The target is protein MIX23 from Strongyloidea.

Target sequence: MSSSAQVDCKDLAAFMTRLGALRKADDSVIIELNDALPTQSFHPKNSRATCEHVGKRLAELQLERIALIERCLSENQQQENSVPQGTMEARLLRNTIRQIRAEFEVEEIIGARTRKAVDERCGKIF

Starting minibinder: RRRRIRLFYRYFEDSLQQLVNNFRYYVRLLRSGASEEALREMERIIINHFRDIFRDFLEFLRSQ

Predicted structure:
Amino acid sequence: MSSSAQVDCKDLAAFMTRLGALRKADDSVIIELNDALPTQSFHPKNSRATCEHVGKRLAELQLERIALIERCLSENQQQENSVPQGTMEARLLRNTIRQIRAEFEVEEIIGARTRKAVDERCGKIF
Amino acid sequence: RRRRIRLFYRYFEDSLQQLVNNFRYYVRLLRSGASEEALREMERIIINHFRDIFRDFLEFLRSQ
């Protein structure tokens, strides 16, 4: 397992690649939930421990994504503050900041969807 | 001047890739049967992103 290197926040493509990888990691957790808790039969296999584990893993993944978005937003904002206004560099930084900030809106969609998936399998039993 | 053009094209290309990535996520939502609300929110994000990219391009052309 390679150690995780910090993403260079000045490279928007690197930021998006890392964020995308973290978003795809949710798929593995949802597969685990589906395997452990079949959708419609009444089986006592569903346990609080499994539901808490899946919920925690999804929350941890989202916290990692939020931390990445926050760090890259902050670093680009700091770089914008060090560049004279009216320059092309300042304009490109403002545009980059807007694009990074928009990823919070996508995270809201992801969060609502993962909450629904967990609730469908776990909330009805508890 | 040429540096400014190169910097903008790098930004523009990266922004288009971000738009493509968001559209791919929208397709995943469709295939997984996501709610109408989730689809509308993702559509809004994509439309706003497209408008932002178009505005950024027009601003660049005007500055040349």

All structures and binding outcomes here come from computed models of the complex, not from measurements.

## Positions 7, 34 and 60

Would Leu7Ile/Ala34Tyr/Phe60Asn compromise the binder's hold on the target?

Yes, the hold is predicted to weaken, and the starting design remains the template. In that design, Leu7 grazes the target's Leu92, loop residue Ala34 grazes its Arg113, and Phe60 rests against its Met88. Polar asparagine may be a poor partner for methionine, but the variant cannot be placed reliably and no substitution can be singled out.

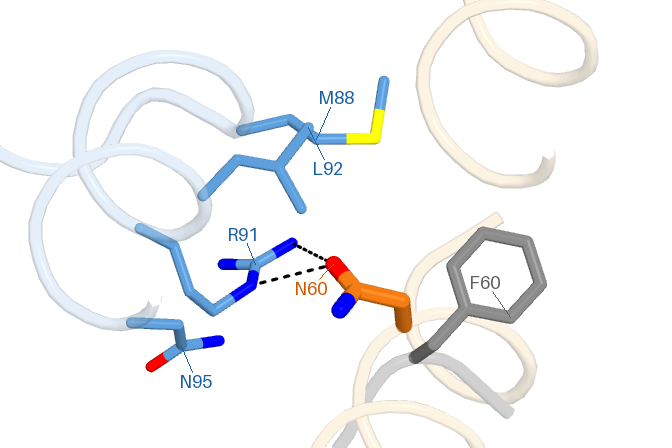
Phe60Asn near the target's Met88, Arg91, Leu92 and Asn95, with the old side chain gray, the new one orange and target residues blue. The close-ups each come from a single predicted structure, whose polar contacts are dashed; a bond that most other predictions lack is treated as absent in the text.

## Position 32

How does the Ser32Lys variant compare with the template in affinity?

Its predicted affinity falls short. Ser32, on the binder's first helix, forms a hydrogen bond with the target's Arg113. Lysine would bring a positive charge toward that positive residue, so repulsion is plausible, although the variant's position on the target is uncertain.

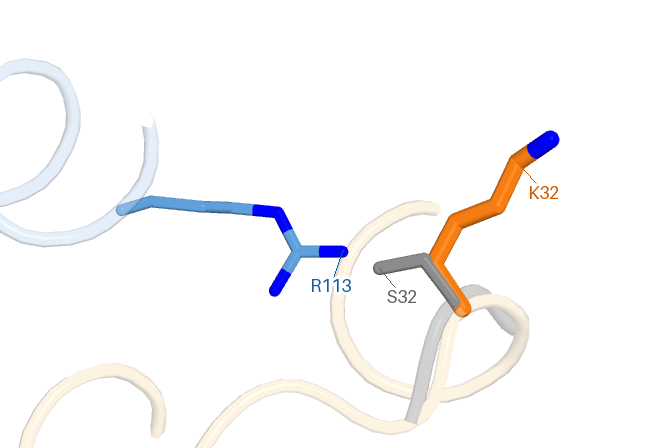
Ser32Lys beside the target's Arg113, with the variant laid onto the earlier design's pose.

## Position 14

What does Asp14Val do to binding?

It enhances predicted binding, and this variant becomes the template. Asp14, on the first helix, lies against the target's Leu12, while valine touches both Leu12 and Ala13. This greasy patch probably prefers a hydrocarbon to a charged group that must shed water to approach it. Elsewhere, the binder's Glu59 gains a salt bridge to the target's Arg94.

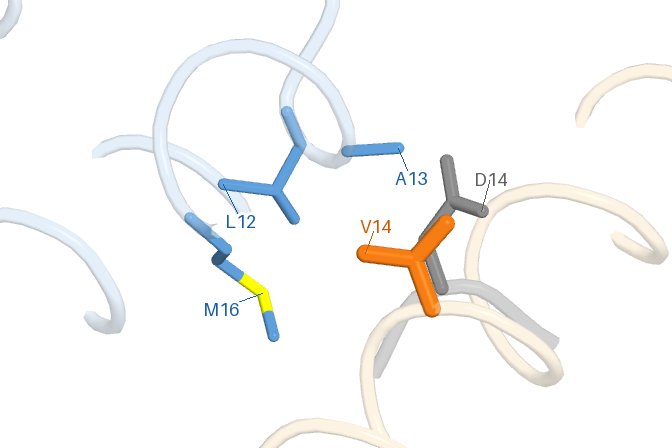
Asp14Val with the target's Leu12, Ala13 and Met16.

## Position 41

What is the likely effect of Glu41Arg?

A gain in binding is predicted, so it joins Val14 in the template. Glu41, on the second helix, leans on the target's Ile109. Arginine keeps that contact and adds a salt bridge to the target's Glu108, though the binder's Arg10 loses one to the target's Asp11. The benefit could come from the new pairing or from removing a negative charge beside an acidic surface.

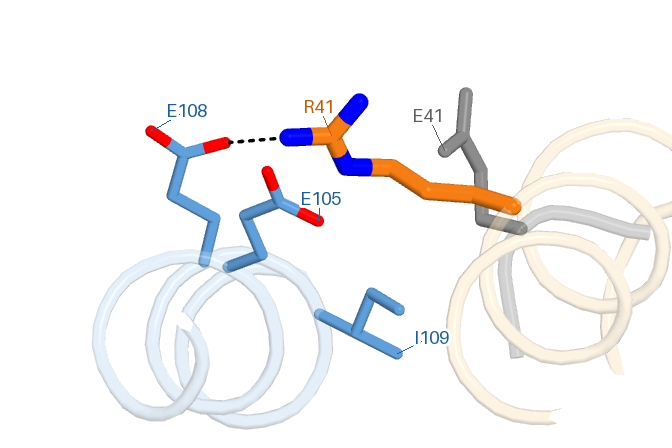
Glu41Arg with the target's Glu105, Glu108 and Ile109.

## Position 8

How does Phe8Leu rate as a change to binding?

It is predicted to be very harmful and is not kept. Phe8, on the first helix, only brushes the target's Leu92, whereas leucine nestles against both Met88 and Leu92. The binder's Tyr11 loses touch with the target's Leu12, but other contacts appear, so the contacts do not explain so large a drop.

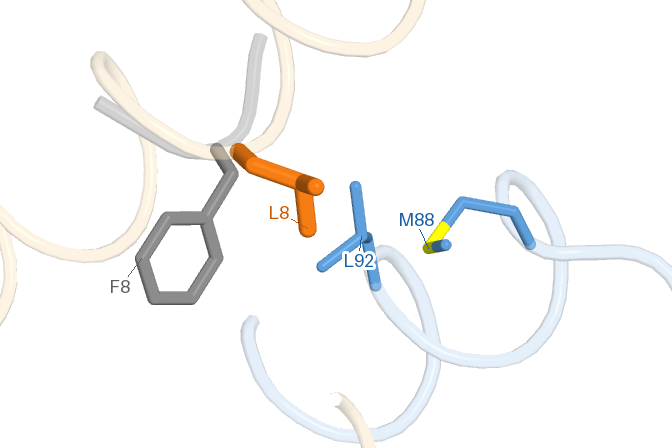
Phe8Leu with the target's Met88 and Leu92.

## Another residue at position 41

Would Arg41Ile loosen the binder's hold?

Probably not: the predicted hold is about the same, and the template keeps arginine. Isoleucine gives up the salt bridge to the target's Glu108 but sits against its Glu105 and Ile109, while other contacts shift. The bridge therefore seems dispensable, and the earlier gain may owe more to removing the binder's glutamate.

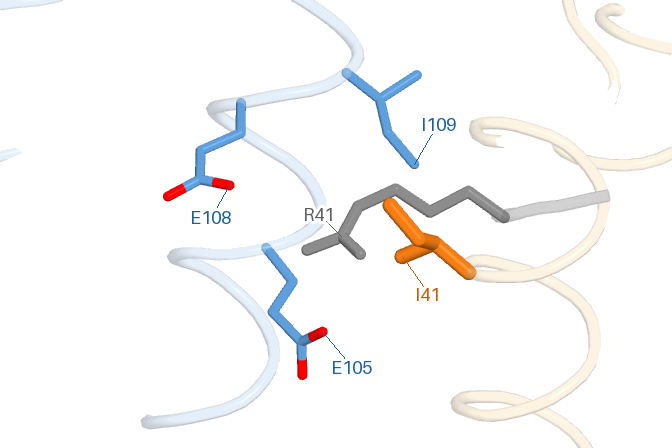
Arg41Ile with the target's Glu105, Glu108 and Ile109.

## Positions 29, 32 and 52

How does Leu29Gln/Ser32Leu/Asp52Gln compare with the template?

It falls far short in predicted affinity. Leu29 lies along the target's Arg113, while Gln29 hydrogen-bonds to that residue and to the target's Asp27. Leu32 trades serine's hydrogen bond with Arg113 for packing against the target's Asp27 and Ile31. On the second helix, Gln52 still touches the target's Arg98 but lacks aspartate's salt bridge. Any of these exchanges could contribute to the loss.

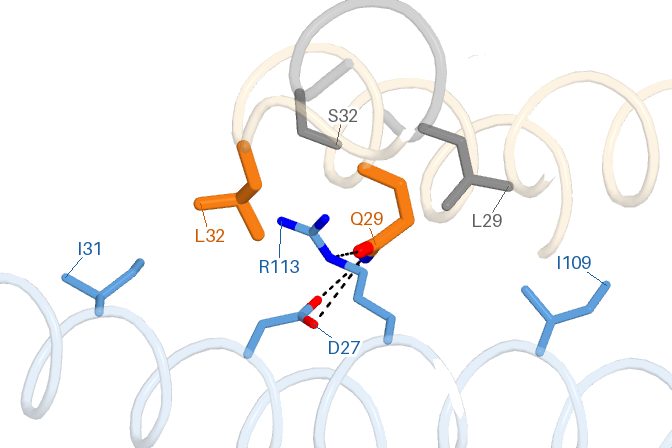
Leu29Gln/Ser32Leu with the target's Asp27, Ile31, Ile109 and Arg113.

## Positions 15, 32 and 45

What does Ser15Ala/Ser32Glu/Ile45Phe do to binding?

It strengthens predicted binding, and all three substitutions enter the template. Ala15, on the first helix, gives up serine's hydrogen bond to the target's Gln99. Glu32 replaces a hydrogen bond to the target's Arg113 with a salt bridge. On the second helix, Phe45 keeps isoleucine's contacts with the target's Glu105 and Val106 and also reaches Ala102.

The binder's Arg41 also pairs with the target's Glu105, while its Asp52 loses the bridge to the target's Arg98. Charge matching and fuller packing may both help, but the credit cannot be divided.

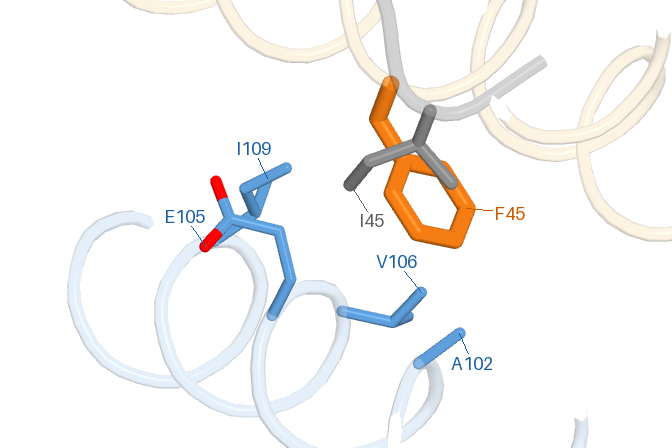
Ile45Phe with the target's Ala102, Glu105, Val106 and Ile109.

## Position 4

What is the likely effect of Arg4Asp?

No real change in binding is expected, so the template stands. Arg4, near the start of the first helix, touches the target's Met88 and forms a salt bridge with its Glu89. Aspartate retains only the Met88 contact. The lost bridge may be worth little at this edge of the interface, or may be offset as the binder's Asp52 pairs again with the target's Arg98.

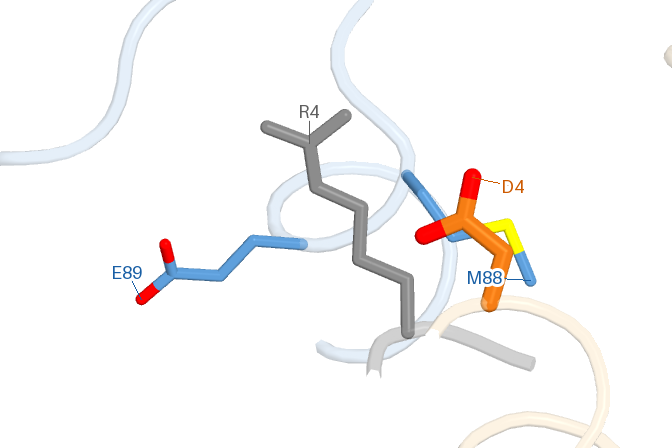
Arg4Asp with the target's Met88 and Glu89.

## Position 45

How does Phe45Met rate as a change to binding?

It is predicted to do serious harm, and phenylalanine stays. Methionine still meets the target's Glu105 and Val106 but no longer reaches Ala102, as was also true of isoleucine. A broad, rigid ring probably covers this patch better than a flexible chain. Farther away, the binder's Arg4 loses its salt bridge and its Tyr11 loses a hydrogen bond to the target's backbone.

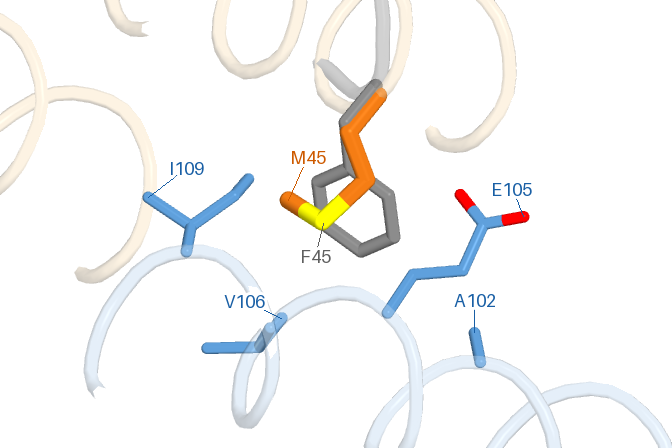
Phe45Met with the target's Ala102, Glu105, Val106 and Ile109.

## Returning to position 41

Would Arg41Trp compromise the binder's hold?

Yes, the predicted hold weakens sharply, and the substitution is dropped. In the template, Arg41 bridges to the target's Glu105 and Glu108 and rests on its Ile109. The tryptophan variant has no dependable modelled placement. Since uncharged isoleucine is tolerated in an earlier template, bulk or shape seems a likelier problem than lost charge alone.

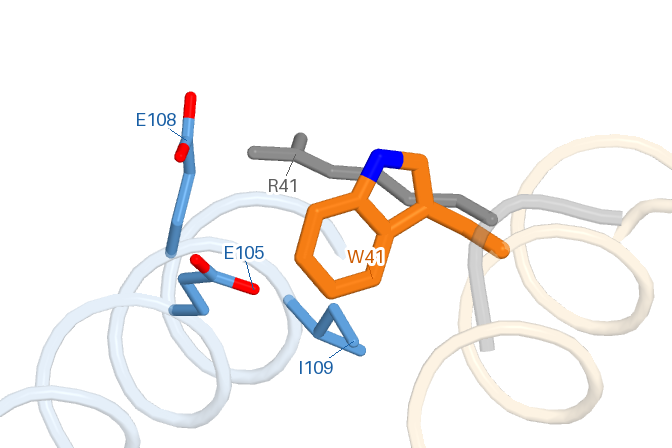
Arg41Trp with the target's Glu105, Glu108 and Ile109.

## Position 18

How does the Gln18Tyr variant compare with the template?

Its computed affinity is far lower. Gln18, midway along the first helix, touches the target's Met16 and hydrogen-bonds to its Glu103. Tyrosine keeps both interactions, packs against Glu103 and adds a hydrogen bond to the target's Arg23, so local contacts do not explain the loss. The ring may unsettle the wider fit: the binder's Arg4 and Arg41 each lose a salt bridge, and its Tyr11 stops packing against the target's Gln99.

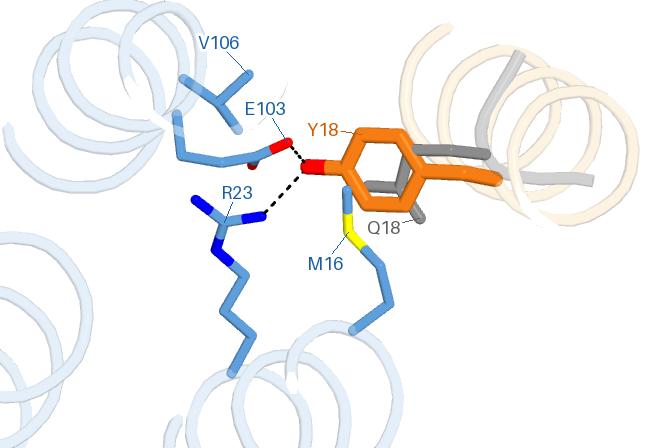
Gln18Tyr with the target's Met16, Arg23, Glu103 and Val106.

## Positions 4, 25 and 28

What does Arg4Asp/Tyr25Arg/Arg28Glu do to binding?

It impairs predicted binding, leaving the template unchanged. Asp4 again lacks the bridge to the target's Glu89. Farther along the first helix, Arg25 pairs with the target's Asp27 but abandons tyrosine's packing on its Ile110 and Arg113. Glu28 replaces arginine's salt bridge to Asp27 with two neighboring negative charges. Arg4Asp alone is about neutral, so suspicion falls on the other two substitutions, separately or together.

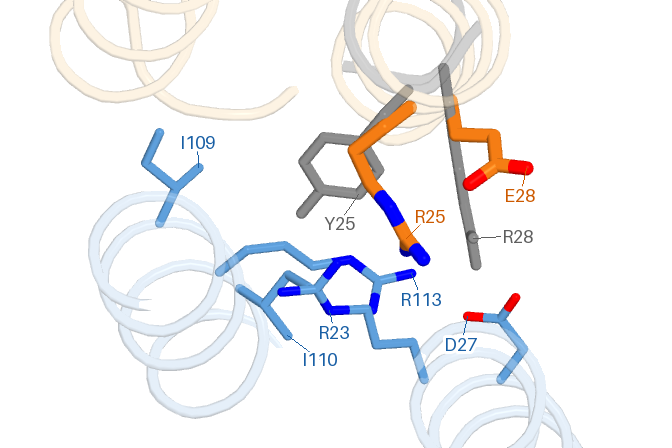
Tyr25Arg/Arg28Glu with the target's Arg23, Asp27, Ile109, Ile110 and Arg113.

## Positions 18, 53 and 56

What is the likely effect of Gln18Ser/Ile53Lys/Asp56Pro?

A large loss in binding is predicted, and none is carried forward. Serine may be too short to reach Gln18's partners on the target, Met16 and Glu103. Lysine puts a charge where Ile53 skims the target's Gln99. Proline removes Asp56, which touches the target's Asn95 and bridges to its Arg98, and could also kink the second helix. With no trustworthy arrangement of the complex, these remain possibilities.

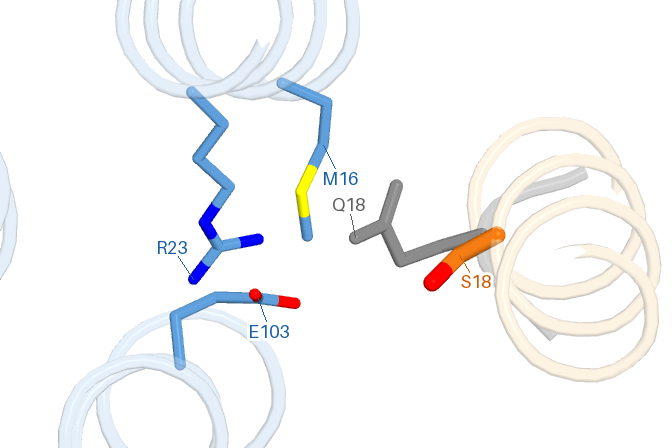
Gln18Ser near the target's Met16, Arg23 and Glu103, with the variant laid onto the earlier design's pose.

## Returning to position 8

How does Phe8Leu rate in the current template?

It is again predicted to be very harmful, and Phe8 stays. The ring now lies against the target's Met88, Arg91 and Leu92, while leucine reaches only Met88. As before, the binder's Tyr11 loses contact with the target's Leu12. Two large drops in different templates suggest that the ring helps seat this end of the helix, even when its direct contacts look modest.

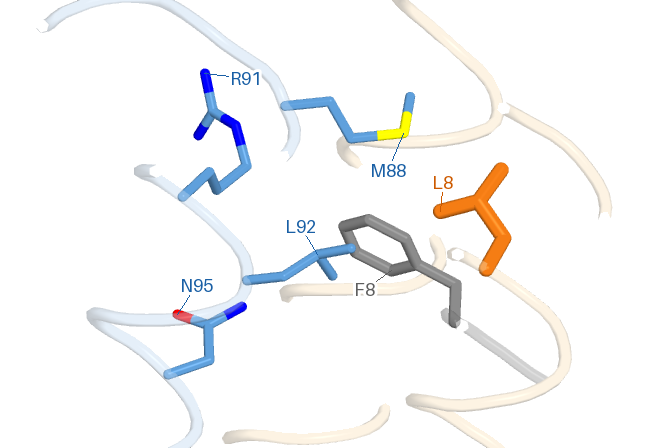
Phe8Leu with the target's Met88, Arg91, Leu92 and Asn95.

## Position 11

Would Tyr11Leu compromise the binder's hold?

Yes, severely, according to the prediction, so the template keeps tyrosine. From the first helix, Tyr11 touches the target's Leu12, Leu92, Asn95 and Gln99, and hydrogen-bonds to Gln99 and the Asn95 backbone. Leucine has neither the ring nor the hydroxyl, which probably costs both packing and polar anchoring. Where this variant would sit is unclear.

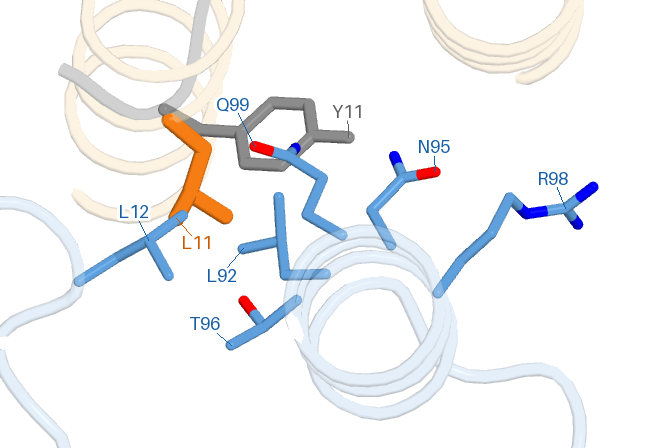
Tyr11Leu with the target's Leu12, Leu92, Asn95, Thr96, Arg98 and Gln99.

## The resulting design

The best design carries Asp14Val/Ser15Ala/Ser32Glu/Glu41Arg/Ile45Phe. Its predicted binding is far better than the starting design's, and its interface is modelled with confidence.

Final sequence: RRRRIRLFYRYFEVALQQLVNNFRYYVRLLREGASEEALRRMERFIINHFRDIFRDFLEFLRSQ

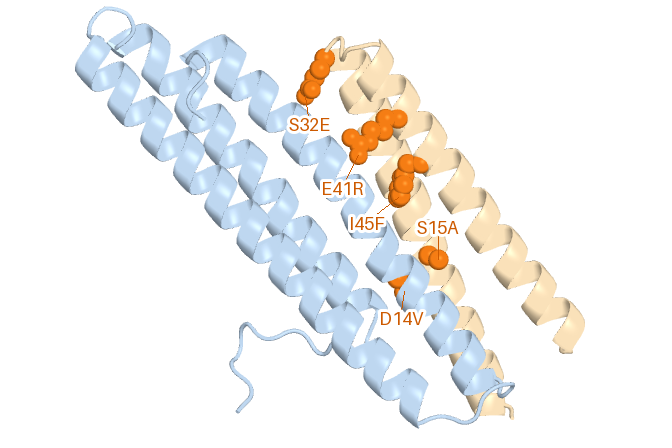
The whole final complex, with the target pale blue, the binder pale orange and side chains that differ from the start as orange spheres.

## What the target wants

The predictions favor three aromatic anchors on the binder: Phe8 against the target's Met88, Arg91 and Leu92; Tyr11 among its Leu12, Leu92, Asn95 and Gln99; and Phe45 over its Ala102, Glu105 and Val106. They also favor a small hydrophobic residue at binder position 14 and glutamine at 18. Position 41 takes arginine or isoleucine, and position 4 tolerates either charge.

With less certainty, because they are changed only in groups, the models support the binder's Tyr25 and Phe60 for packing, and its Arg28, Glu32 and Asp56 opposite the target's Asp27, Arg113 and Arg98, respectively.

The predictions argue against replacing the anchor rings with leucine or methionine, placing lysine at binder position 32 or glutamate at 41, and introducing tyrosine at 18 or tryptophan at 41. Extra local contacts do not by themselves mean better predicted binding.